# Mutations in a minibinder against a Rieske (2Fe-2S) protein

The target was a Rieske (2Fe-2S) protein from the Rhizobium/Agrobacterium group.

Target sequence: MTSPLDVFVPHYTIYLNDFNNIEINAKDGRKTLAEYLVCSEDEIADGGRKVVACGEREIGIFRVKGALHAWHNMCPHRQGPICQGRIYPEVVEPVDDKGEVRTLQYNEENMHVACPWHGWEFNLETGRNAGPAKYRLHRAELAIREGQIYVVL

Starting binder sequence: SRLRKILEEIIREYRKSPHDVDYDEILKKYGPTKDDLKFLLRELGKELKFPNFTEESLDRFMEEFYREYGDDYEYNELFNYFVYMLGR

All structures and binding outcomes described here were computed rather than measured.

## N to Q at position 52

The starting design served as the first baseline, and its loop residue N52 had no consistent contact with the target. Lengthening it to Q left predicted binding unchanged. Q52 only grazed target E56, probably too lightly to matter, and the mutation was not kept.

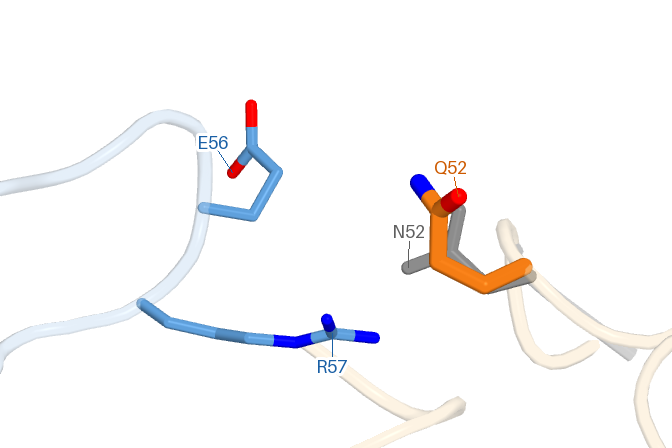
N to Q at position 52 near target E56 and R57, with the old side chain in gray, the new one in orange and target residues in blue. The close-ups each come from a single predicted structure, whose polar contacts are dashed; the text goes by what most predictions agree on, which may be fewer bonds.

## E to D at position 64 and E to R at position 77

Binder E64, in helix 4, made no lasting target contact. E77, in helix 5, lay against target Y135 and formed both a salt bridge with target R136 and a hydrogen bond to its backbone.

The double mutant was expected to be a far weaker binder and was discarded. It could not be placed reliably on the target. Repulsion between the new arginine and target R136 was a plausible cause, although neither mutation was tested alone.

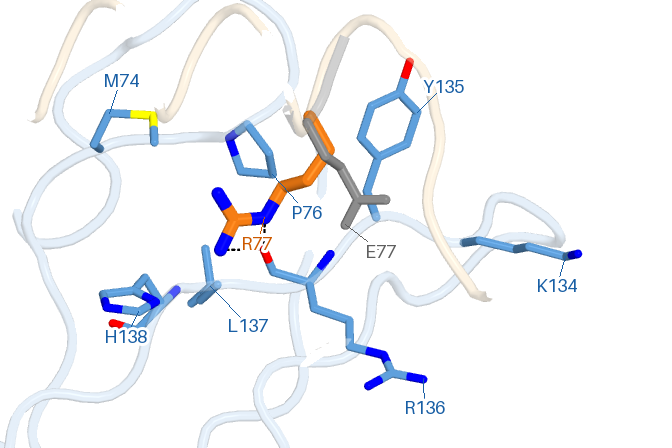
E to R at position 77, with target residues including K134, Y135 and R136.

## E to R at position 74

E74, in the binder loop before helix 5, rested against target Y135. Reversing its charge reduced predicted binding, so the baseline stayed. R74 still touched Y135 but also pressed against target K134, and bringing these positive charges together probably accounted for the loss.

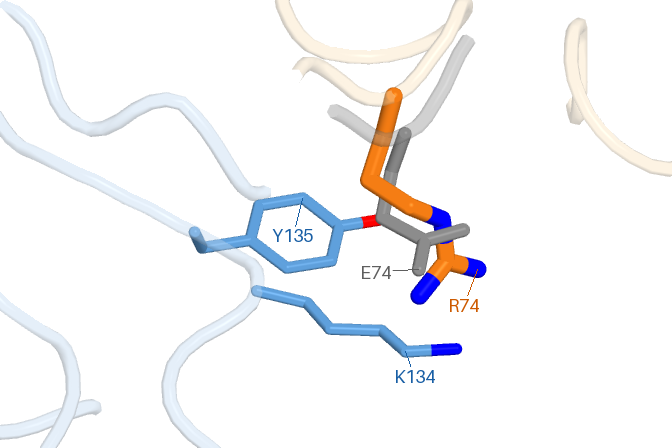
E to R at position 74, beside target K134 and Y135.

## R to E at position 60

R60, in binder helix 4, leaned on target K31. The mutation to E was predicted to be neutral and was not adopted. E60 kept that contact and formed a salt bridge with K31, while binder E64 gained a hydrogen bond to target H138. The salt bridge between binder E77 and target R136 disappeared, so gains and losses may have cancelled.

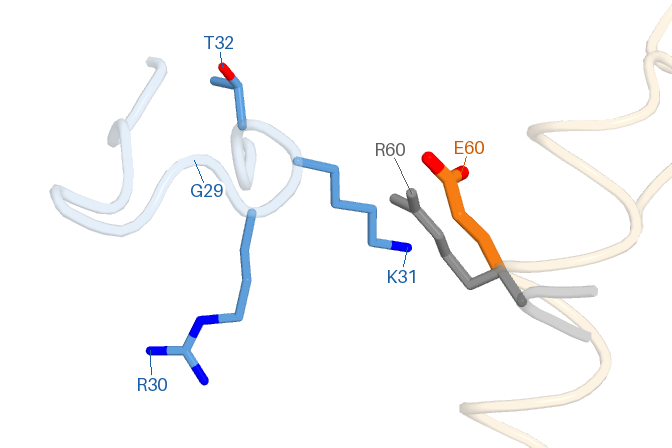
R to E at position 60, with target G29, R30, K31 and T32.

## D to L at position 22 and R to V at position 88

Both mutations replaced charged loop residues with hydrophobic ones. Binder D22 formed a salt bridge with target R78, and the terminal R88 lay against target E56 and hydrogen-bonded to its backbone.

The modelled interaction got weaker, and the pair was dropped. No dependable binding geometry emerged. Neither new side chain could have made the old polar contacts, which suggested a reason but did not show which mutation mattered.

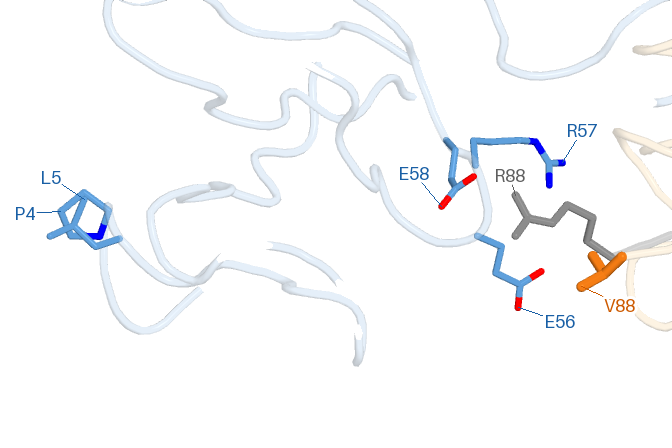
R to V at position 88, with target residues including E56, R57 and E58.

## E to W at position 56

The binder's own E56, in helix 4, only brushed target G29. Tryptophan here was predicted to be strongly deleterious and was rejected. The mutant's position on the target was uncertain, and the faint original contact did not explain so large an effect.

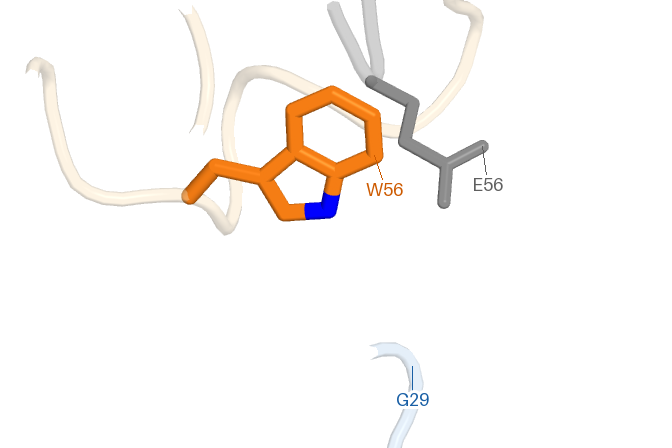
E to W at position 56 near target G29, with the mutant superimposed on the baseline's pose.

## Y to I at position 84

Y84, in binder helix 5, nestled among target R57, H72 and M74, with hydrogen bonds to target H72 and the backbone of target E58. With isoleucine, predicted binding was greatly reduced, so Y84 stayed. No trustworthy complex was obtained. A shorter, branched side chain without a hydroxyl probably could replace neither the ring's broad packing nor its polar contacts.

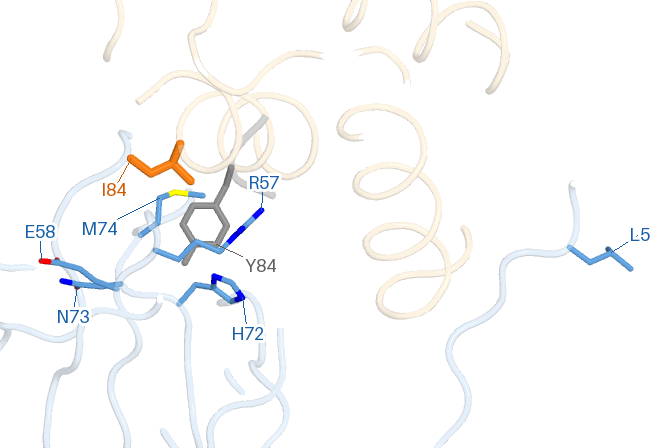
Y to I at position 84, among target residues including R57, E58, H72 and M74.

## L to I at position 86

L86 also belonged to binder helix 5 but did not consistently touch the target. Exchanging it for its isomer left the modelled interaction about as strong as before. I86 likewise stayed out of the interface, the likely reason for the neutral result, and the baseline was retained.

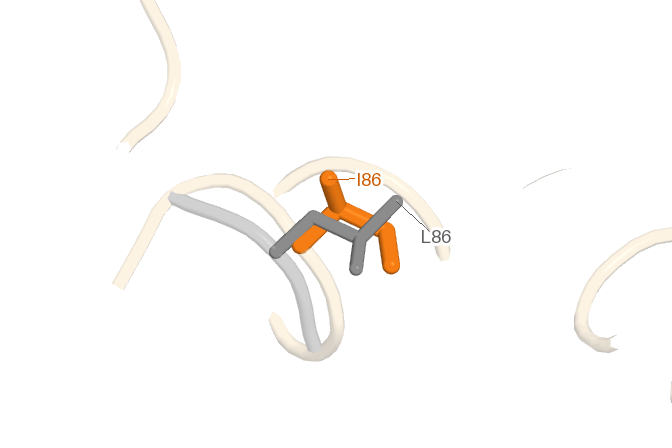
L to I at position 86, with no target residue close enough to be drawn.

## P to D at position 18 and N to L at position 80

Binder loop residue P18 made only glancing contact with target Q79. N80, in helix 5, sat against target M74 and Q79 and hydrogen-bonded to Q79 and the backbone of target P76 and H77.

Together the mutations were predicted to be deleterious, and neither was kept. D18 had no stable contact, while L80 touched target P76 and Q79 without any hydrogen bonds. Binder H19 also lost its contacts with target R78, Q79 and W117. Removing the N80 amide may have been costly, but replacing the rigid proline could also have disturbed the H19 loop.

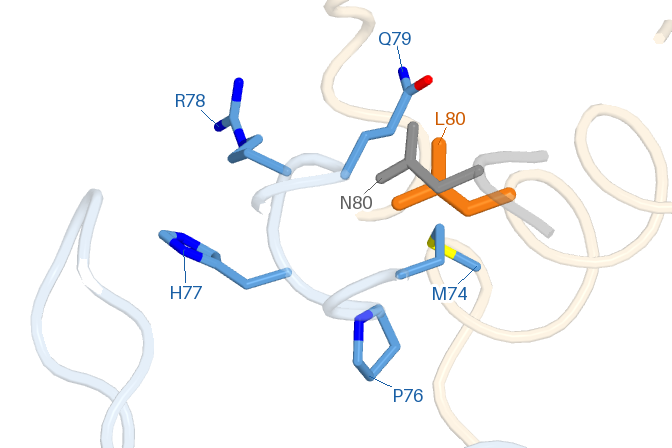
N to L at position 80, with target M74 and P76 through Q79.

## I to L at position 11 and N to A at position 76

I11, in binder helix 1, had no regular target partner. N76, in helix 5, lay against target Y135 and hydrogen-bonded to it.

Predicted binding improved, and this mutant became the baseline with both mutations. L11 remained out of contact, A76 still touched Y135 without the hydrogen bond, and binder N80 gained packing against target P76. Alanine is small and favors helices, so it may have helped helix 5 settle onto the target, but a contribution from L11 could not be excluded.

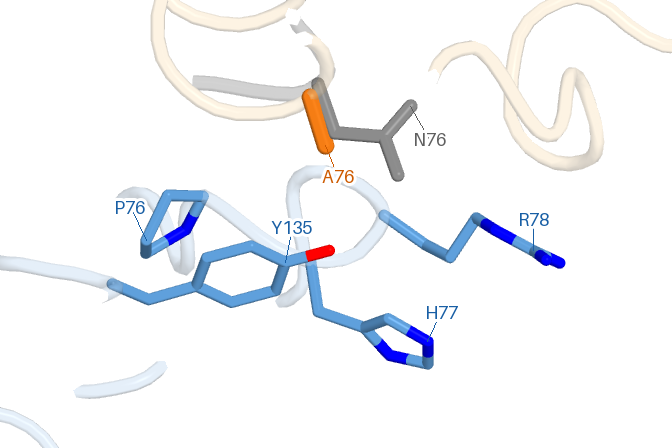
N to A at position 76, with target P76, H77, R78 and Y135.

## N to S at position 80

In the new baseline, binder N80 touched target P76 and Q79 and hydrogen-bonded to Q79 and the backbone of target P76 and H77. The serine mutant was expected to be a weaker binder and was set aside.

S80 kept the bonds to P76 and Q79 and touched target M74, but missed the H77 backbone. Binder V83 lost contact with target Q79, although binder H19 gained a hydrogen bond to it. Taken with the earlier leucine mutant, this suggested that the site needed both the reach and the polarity of asparagine.

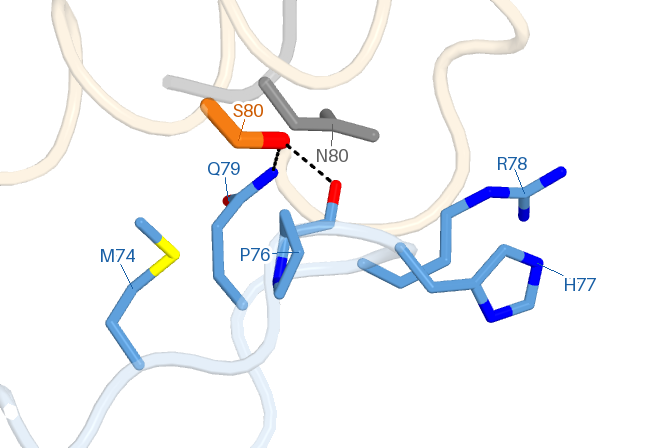
N to S at position 80, with target residues including P76, H77 and Q79.

## H to N at position 19

Binder loop residue H19 rested on target Q79 and W117. Predicted binding was unchanged with asparagine, and the baseline kept H19. N19 touched only W117, which implied that packing against Q79 from this position contributed little.

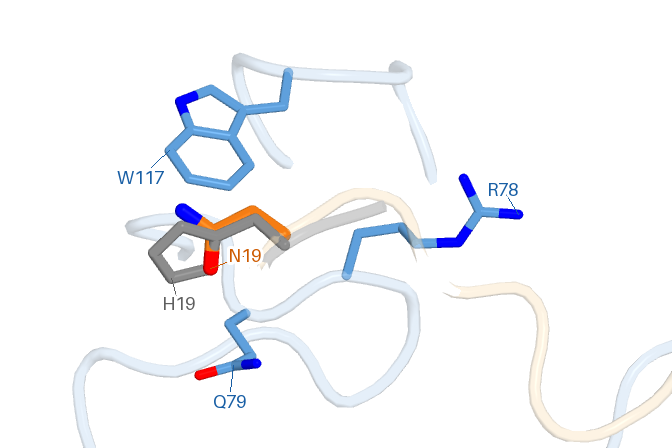
H to N at position 19, beside target R78, Q79 and W117.

## E to Q at position 77

Binder E77 still contacted target Y135, formed a salt bridge with target R136 and hydrogen-bonded to the R136 backbone. Glutamine removed the charge while preserving the size. The modelled interaction got stronger, and Q77 joined the baseline.

Q77 kept the backbone hydrogen bond and lay along R136. Elsewhere, binder D72 gained a salt bridge with target R128, binder Y81 a hydrogen bond to the target L137 backbone, and binder R88 a hydrogen bond to target Q79. The salt bridge from position 77 thus appeared dispensable, and a neutral amide may have let the surrounding residues fit better.

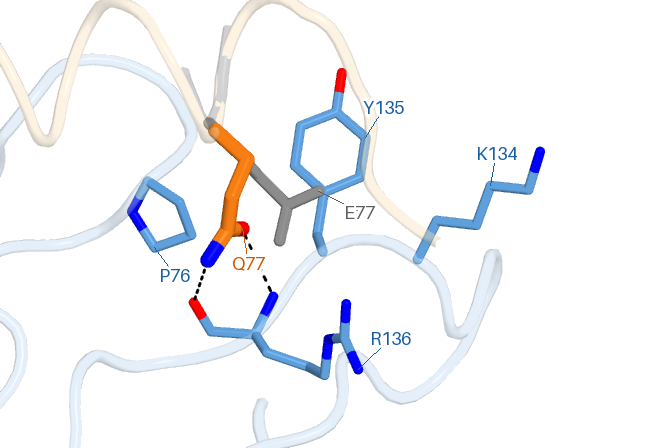
E to Q at position 77, with target P76, K134, Y135 and R136.

## E to F at position 74

In this baseline, binder E74 lay against target K134 and Y135. Phenylalanine was predicted to be deleterious and was not carried forward.

F74 kept those contacts and reached target P132, and binder Y69, Q77 and Y84 picked up contacts too. However, hydrogen bonds from binder Y81, Y84 and R88 to target L137, R57 and Q79, respectively, were lost. Extra packing apparently did not make up for these shifts or for removing a negative charge near K134.

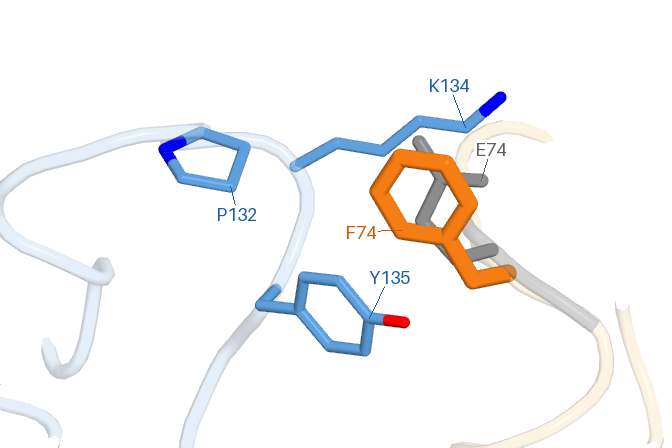
E to F at position 74, beside target P132, K134 and Y135.

## E to W at position 74

The same binder glutamate, touching target K134 and Y135, was next changed to tryptophan. The modelled interaction got far weaker, and E74 remained.

W74 touched the same residues, and binder Q77 gained contact with target P76. But binder D24 lost its hydrogen bond to target Y135, and binder Y81 lost its contacts with target P76 and L137. Since R, F and W were all larger than E and none was acidic, the site seemed to prefer a modest-sized, negative side chain.

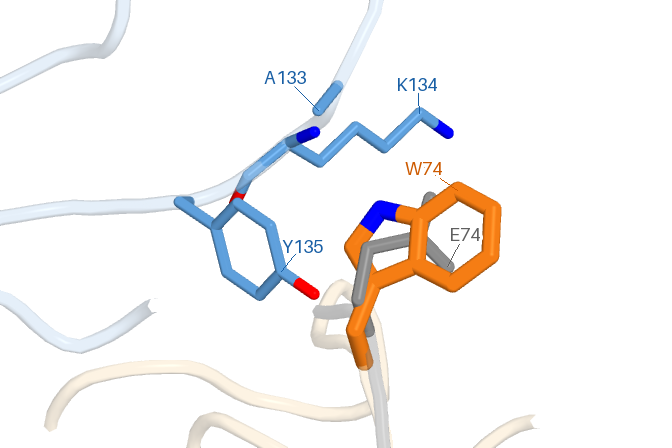
E to W at position 74, beside target A133, K134 and Y135.

## Y to W at position 81

Y81, in binder helix 5, sat against target M74, P76 and H138 and hydrogen-bonded to the backbone of target R136, L137 and H138. The mutation to W was predicted to be beneficial and entered the baseline.

W81 gave up those hydrogen bonds and packed against target H72, M74 and H138. Binder Y69 and Q77 both gained hydrogen bonds to H138, with Y69 also packing against it, while binder A76 lost contact with target Y135. The larger ring probably covered this patch better while its neighbors supplied the polar contacts.

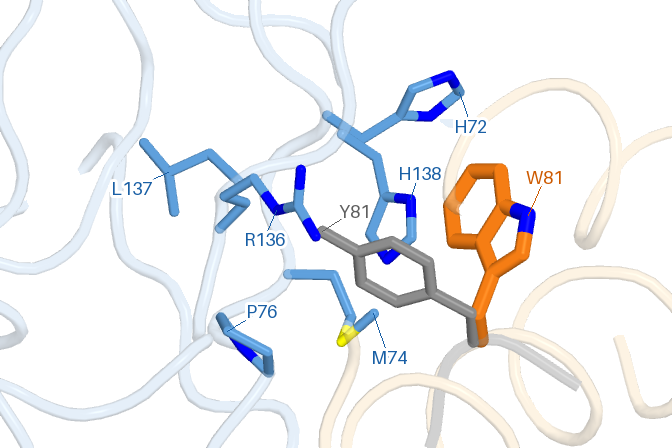
Y to W at position 81, with target residues including H72, M74 and H138.

## The final design and what the target favored

The best design combined I to L at position 11, N to A at position 76, E to Q at position 77 and Y to W at position 81. It was expected to be a far stronger binder than the starting design, and its interface was modelled with confidence.

Final binder sequence: SRLRKILEEILREYRKSPHDVDYDEILKKYGPTKDDLKFLLRELGKELKFPNFTEESLDRFMEEFYREYGDDYEYAQLFNWFVYMLGR

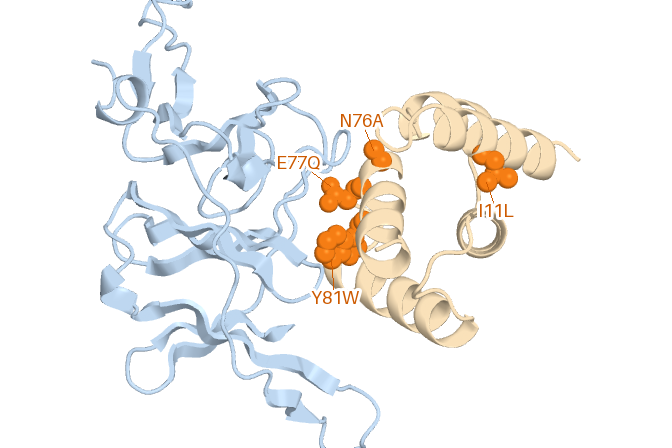
The final complex, with the target in pale blue, the binder in pale orange and side chains that differ from the start as orange spheres.

Binder helix 5 carried the center of the interface. There the predictions favored aromatic W81 and Y84 against target H72 and M74, and the neutral amides Q77 and N80 for hydrogen bonds to the target's loop backbone. A small A76 was favored too, though tested only together with L11.

Around that helix, the preferred design met the target's basic residues with acidic loops: binder D20 and D22 paired with target R78, binder D72 with target K134 and R136, and binder E74 lay beside K134. Binder D24 and Y69 added hydrogen bonds to target Y135 and H138, respectively. Of these positions, only 74 was tested alone.

The predictions disfavored positive or aromatic side chains at binder position 74, serine at 80, isoleucine at 84 and tryptophan at 56. On the less direct evidence of double mutants, they also argued against arginine at 77, leucine at 80 and hydrophobic replacements at 22 and 88.